The site on this Streptomyces anti-sigma factor antagonist posed a mixed chemical problem: exposed leucines and a phenylalanine lay between acidic loops and an arginine-bearing helix. A binder had to cover the greasy surface while accommodating charges of both signs.

Target: MVERTVDTAMHTYTVGDQFVLALRGELDLALALTLQPVMGEALPPRPGTVVVNLCQVSFMDCSGLALLCRLRERVNDRGGRLMLLSPRPVVRRLLRLAPLDERFVVIDRLLPARTLN

Starting binder: PSLEAAEAAIEAIEMYPPDLRDELAEALKEVAKTINPKLAQKHFKRFKRNLRLAKNPEEIKNVVLGYFINAEVPDEVIEELRKGLERWVEKKKQ

Modelled complex:
């Protein structure tokens, strides 16, 4: 049950030197509680740039945002940085209005390791 | 009218003890409906479920604040609600 929910809601992959943690579905308190104990363990020891891909997140609330804040703290503690990829407009409003000590870096597109500038 | 919604929501939170979560959820839905009845109803089932799952005041705050944000309650009301919720959470730590 919990493992199936985790497998459905979260997967990881690498693009260049970016470690991507892709989330899917409704990132509310129920999902946040399921993901919290395992999400930090998915990170490599020295993650570098971590991108949370929100493209497939159809709903998010402040509970989901709190989960992302905790993940950012873990990434920062390991010397990395965390960015959010492609949040939908409803998530962008949440990011603007929610109480945040520090804003998230938001990107619309992953940059491959061999970036053509 | 819009700032009264934030006050009403805080009053509901203070009125309903932790074991009356369904009643609290219904009260907060009625407050949200005064501003956006369609979105308050759309998100209500998830809100009620998550409110039942919240184990501490901080989680209750996040679930409630998120519900009003996703109901597209105006920014000014959200700011007042957030301040009231933060005071409520701080009071519960004591």

All structures were predicted, and every verdict on binding was computed from them rather than measured.

## Mutant 1

L53V with D75I was predicted to be strongly unfavorable. In binder helix 3, the shorter Val53 shifted from target Ala30 to Leu29. In helix 5, Asp75 had formed salt bridges with target Arg93 and Arg96; Ile75 could form neither and only grazed Leu97. Two hydrogen bonds involving backbone also disappeared.

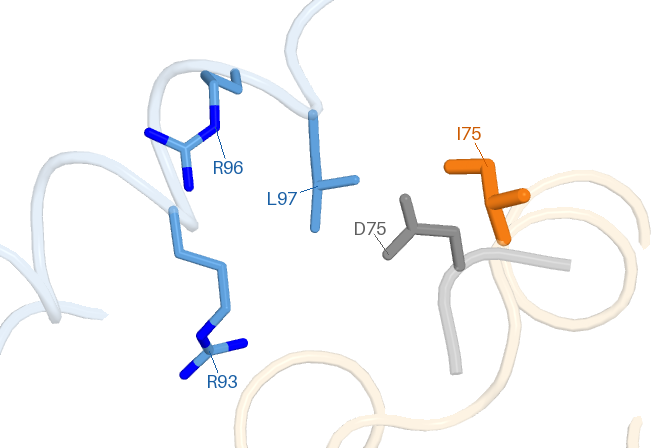
D75I beside target Arg93, Arg96 and Leu97, with the old side chain gray, the new one orange and target residues blue. Dashes in these pictures mark polar contacts in a single prediction; some don't hold up in repeat predictions, and the text doesn't count them.

## Mutant 2

The G66Y/I69Y mutant was predicted to bind far worse. In binder helix 4, Gly66 had skimmed target Asp61 and Cys62, while Ile69 lay against Leu94 and Leu97. Two aromatic rings may have been too bulky here, but no reliable docking emerged to show it.

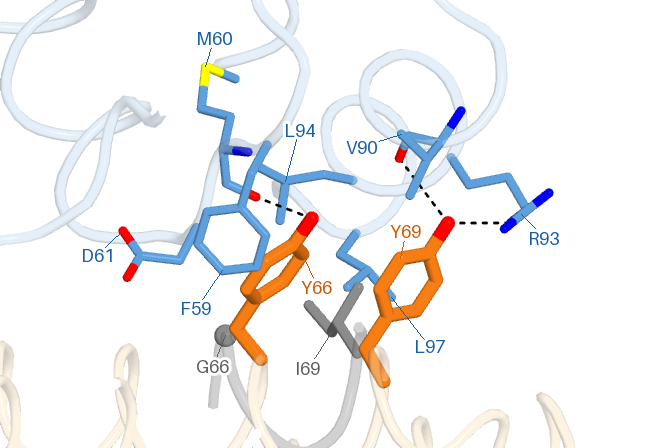
I69Y and G66Y near target Asp61, Arg93, Leu94 and Leu97.

## Mutant 3

With N50K and E59Y, predicted affinity fell sharply. Binder Asn50, in helix 3, had hydrogen-bonded to target Asp28 and the Ala30 backbone; Glu59, in helix 4, had only brushed Leu29 and Leu33. Lysine might seem suited to the nearby acids, but the complex was too uncertain to explain the loss.

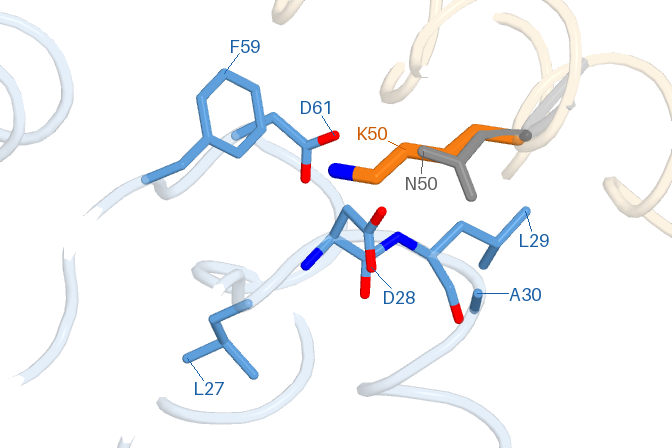
N50K, laid onto the earlier design's pose, near target Asp28, Ala30 and Asp61.

## Mutant 4

In the L53M/G66L mutant, predicted recognition was essentially intact, and the starting design remained the running best. Binder Leu66 reached target Asp61, Cys62, Leu65, Leu94 and Ala98, so this position had room for a side chain. However, Met53 gave up target Ala30, and binder Arg49 and Asn50 traded Asp28 for other partners. Gains and losses may have cancelled.

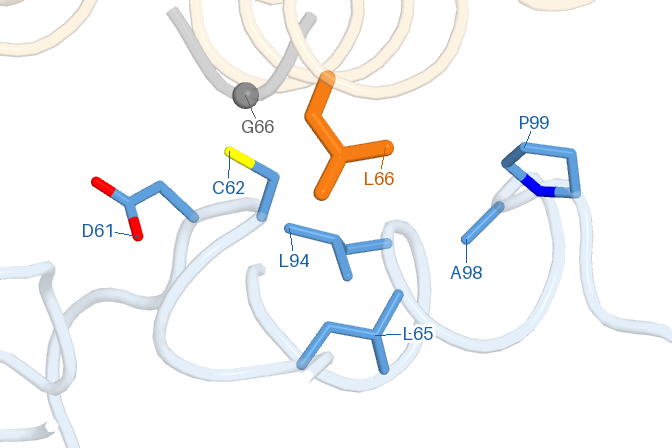
G66L among target Asp61, Cys62, Leu65, Leu94 and Ala98.

## Mutant 5

N50D with E59V appeared to boost predicted binding, and both were carried forward. Binder Val59 settled against target Leu29, a plausible nonpolar gain over glutamate. Asp50 hydrogen-bonded to the Leu29 backbone in place of asparagine's bonds to Asp28 and Ala30. It also sat close to target Asp28 and Asp61, where repulsion would be expected, so its own contribution was unclear.

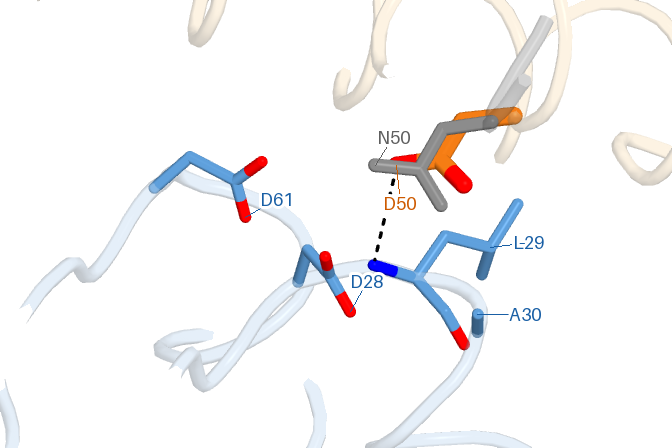
N50D beside target Asp28, Leu29, Ala30 and Asp61.

## Mutant 6

For L65I with D75L, expected binding was much weaker than the running best's. Binder Leu65, in helix 4, had spanned target Cys62 and Pro99. Isoleucine changed the branching there, while Leu75 removed the charge facing target Arg93 and Arg96. Either could have mattered, and the mutant could not be placed with confidence.

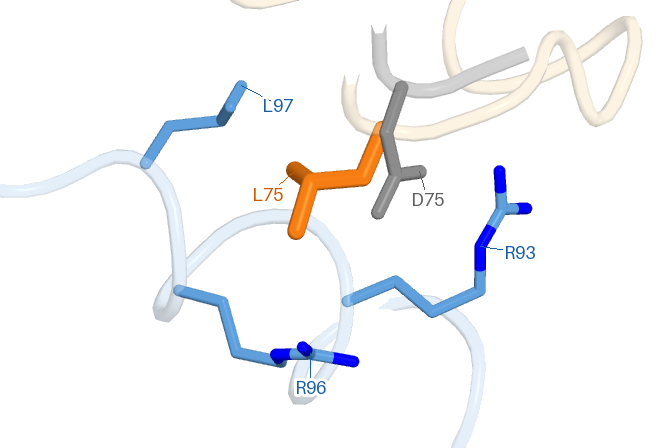
D75L near target Arg93, Arg96 and Leu97.

## Mutant 7

L53M with E79Q was computed to be highly unfavorable. Binder Met53 kept target Ala30 but lost Leu33, and Gln79, in helix 5, lost glutamate's slight touch on Leu97. Binder Asp50's hydrogen bond to target Leu29 and Val63's packing there also went, suggesting that this patch had loosened.

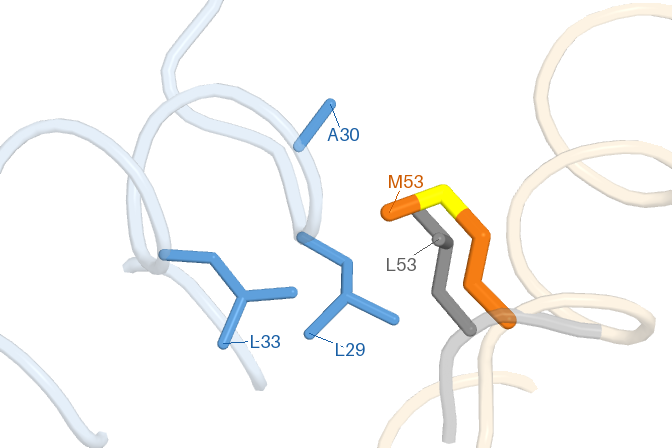
L53M beside target Leu29, Ala30 and Leu33.

## Mutant 8

The R46P/E79Y mutant was modelled as binding far worse. Binder Arg46, in helix 3, had salt-bridged target Glu26 and Asp28 and lain against Phe59. Proline kept none of this and may have distorted the helix. Tyr79 gained packing on target Leu97, but binder Arg82 came close to the like-charged target Arg103.

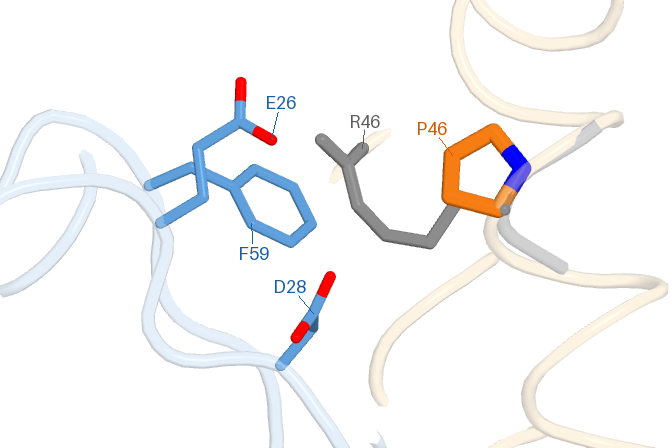
R46P near target Glu26, Asp28 and Phe59.

## Mutant 9

With N62S and D75N, computed affinity dropped steeply, leaving no dependable pose. Serine shortened a binder helix 4 side chain that had rested on target Cys62. Asn75 preserved aspartate's shape without its charge, hinting that the target arginines needed an anion, though N62S could share the blame.

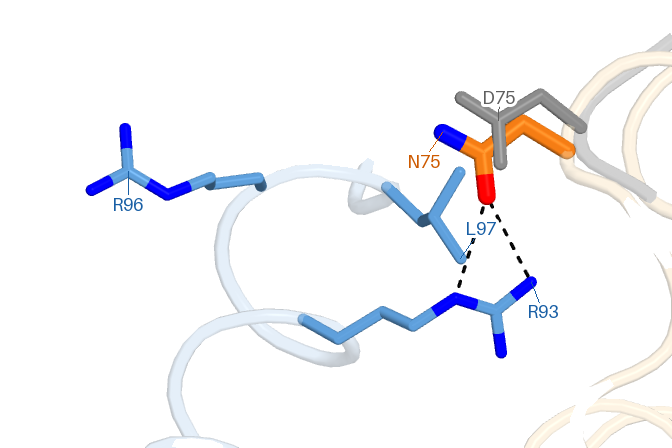
D75N near target Arg93, Arg96 and Leu97.

## Mutant 10

In the R46Q/D75H mutant, predicted recognition was much poorer. Binder Gln46 still hydrogen-bonded to target Glu26 and Asp28 and covered Phe59, and His75 still met Leu97. The salt bridges at both positions were gone, however, and neutral polar groups apparently could not replace them.

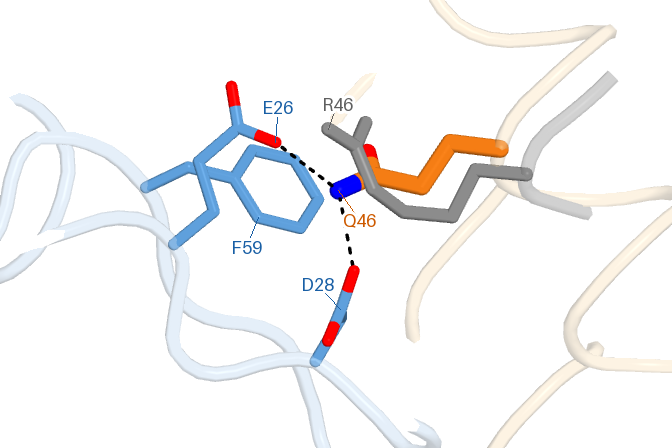
R46Q beside target Glu26, Asp28 and Phe59.

## Mutant 11

K48L with N70E appeared to compromise predicted binding severely. Binder Lys48, in helix 3, had made no lasting target contact, whereas Asn70, in helix 4, had touched target Phe59 and bonded to the Met60 backbone. Glutamate lacks asparagine's side-chain hydrogen-bond donor and adds charge near target Asp61, a possible cause that the uncertain docking could not confirm.

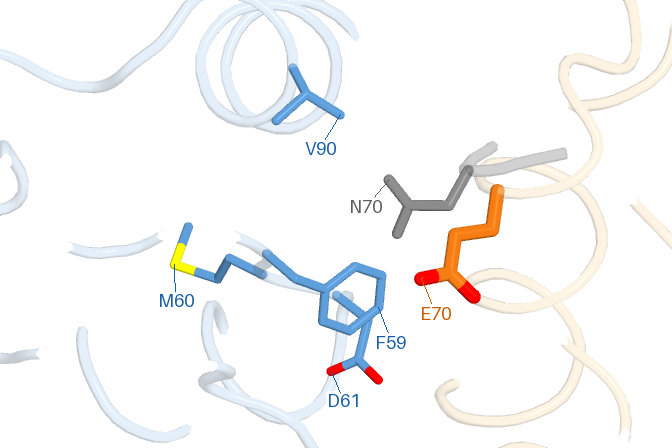
N70E near target Phe59, Met60 and Asp61.

## Mutant 12

For V59Q with K61M, expected binding was stronger than the running best's, and both were kept. Binder Gln59 preserved the contact with target Leu29, so valine was not essential. In helix 4, Lys61 had hardly reached target Pro99, whereas Met61 packed against it. A flexible nonpolar chain suits a proline ring and may explain the gain, although the mutations were not separated.

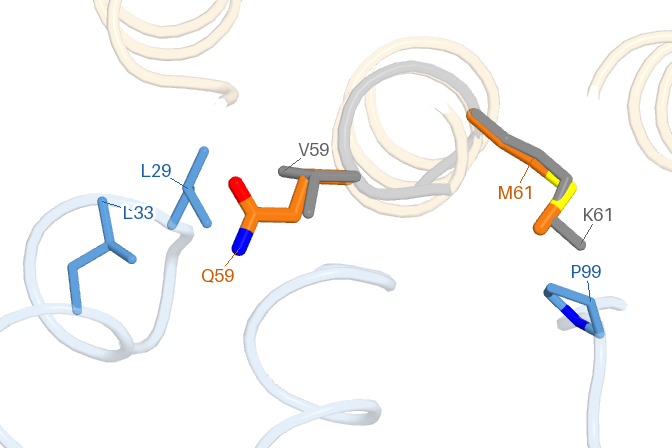
V59Q and K61M with target Leu29, Leu33 and Pro99.

## Mutant 13

L65F with D75P was strongly unfavorable in the prediction. Binder Phe65 held target Pro99 but lost Cys62, and Met61 slipped off Pro99, perhaps displaced by the ring. Pro75 gave up both target arginines and Leu97.

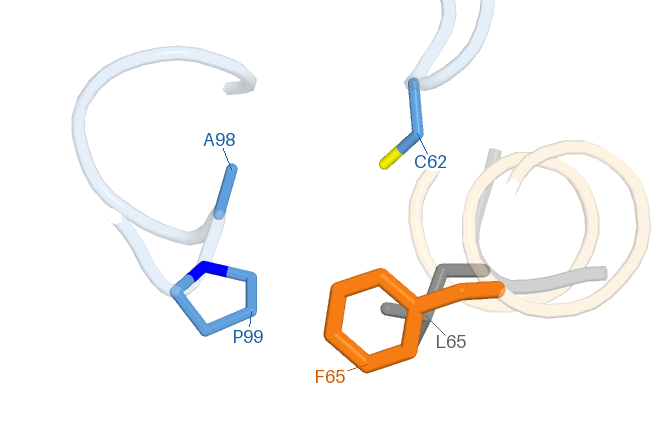
L65F near target Cys62, Ala98 and Pro99.

## Mutant 14

The G66M/I69Q mutant was predicted to bind far worse, with no trustworthy pose. Binder Gln69 put a polar amide where isoleucine had covered target Leu94 and Leu97. Since leucine had been accommodated at binder position 66, I69Q was the likelier culprit, though methionine might fit differently.

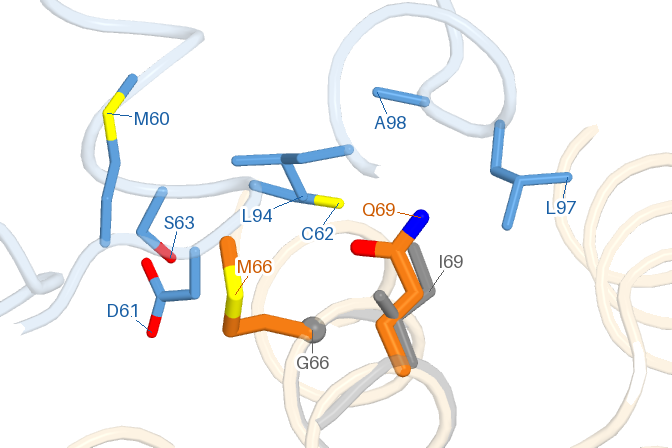
I69Q and G66M, laid onto the earlier design's pose, near target Cys62, Leu94 and Leu97.

## Mutant 15

With L65K and E79K, predicted affinity fell heavily. Binder Lys65 kept target Cys62 but lost Pro99, as did binder Met61 and Arg82, while Lys79 made no stable contact. A charged side chain probably suited the nonpolar patch around that proline poorly.

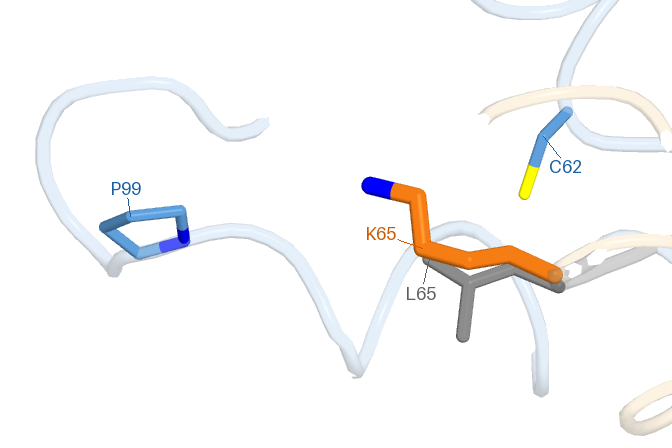
L65K beside target Cys62 and Pro99.

## Mutant 16

In the R46L/L53A mutant, predicted recognition was poorer, though not drastically. Binder Leu46 still lay against target Glu26, Asp28 and Phe59, but without salt bridges. Ala53 lost target Ala30 and merely grazed Leu29, and binder Met61 left Pro99. The retained packing at position 46 may have softened the loss.

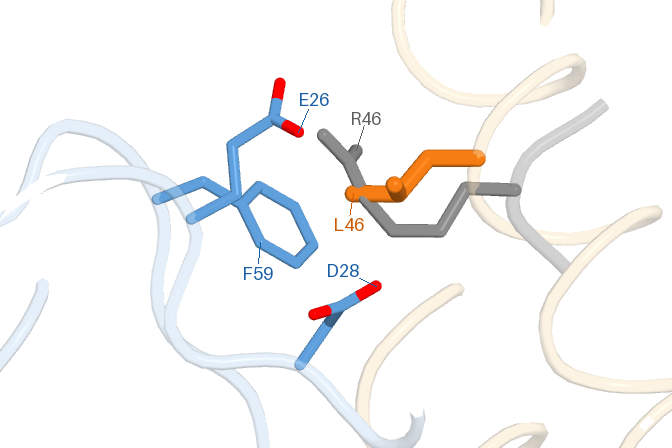
R46L beside target Glu26, Asp28 and Phe59.

## Mutant 17

D50I with I69L appeared to compromise predicted binding badly. Binder Ile50 removed the like-charge pairing with target Asp28 and Asp61, but also the hydrogen bond to Leu29, and binder Arg49 lost its salt bridge to Asp28. Leu69 kept the backbone bond to target Arg93 yet no longer packed against Leu94 or Leu97, suggesting that shape mattered as well as hydrophobicity.

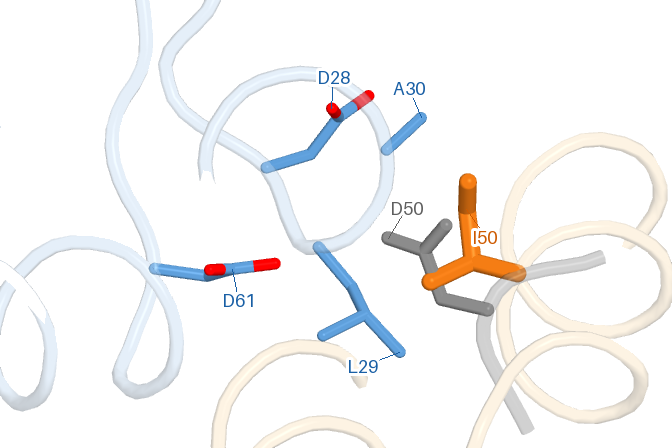
D50I beside target Asp28, Leu29, Ala30 and Asp61.

## What the target wanted

The best design was mutant 12, which differed from the start by N50D, E59Q and K61M. It had a confidently modelled interface and was predicted to bind far better than the starting design.

Final binder: PSLEAAEAAIEAIEMYPPDLRDELAEALKEVAKTINPKLAQKHFKRFKRDLRLAKNPEQIMNVVLGYFINAEVPDEVIEELRKGLERWVEKKKQ

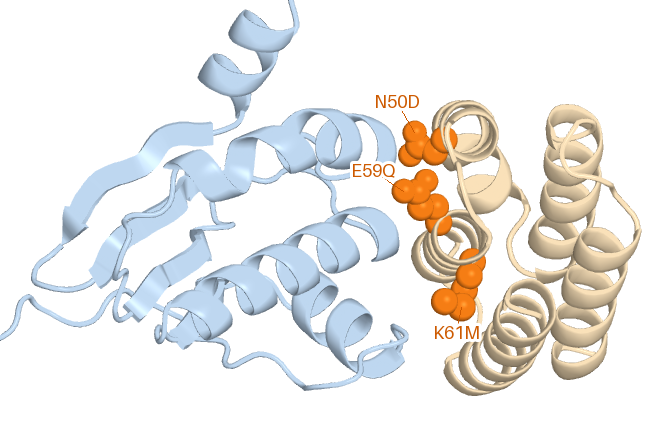
The final complex, with the target pale blue, the binder pale orange and side chains that differ from the start as orange spheres.

Because mutations came in pairs, preferences at single positions remain inferences. The predictions favored complementary charge at both edges: binder Arg46 and Arg49 against target Glu26 and Asp28, and binder Asp75 against target Arg93 and Arg96. Between them, they favored closely fitted nonpolar side chains: binder Ile69 on target Leu94 and Leu97, binder Leu65 across target Cys62 and Pro99, binder Met61 on that proline, and binder Leu53 by target Ala30.

Beside target Leu29, the favored designs had a short hydrogen-bonding side chain at binder position 50, even an acidic one, and valine or glutamine at 59. The predictions argued against neutralizing binder positions 46 or 75, reshaping the side chains at 65 or 69, or adding an acid at 70.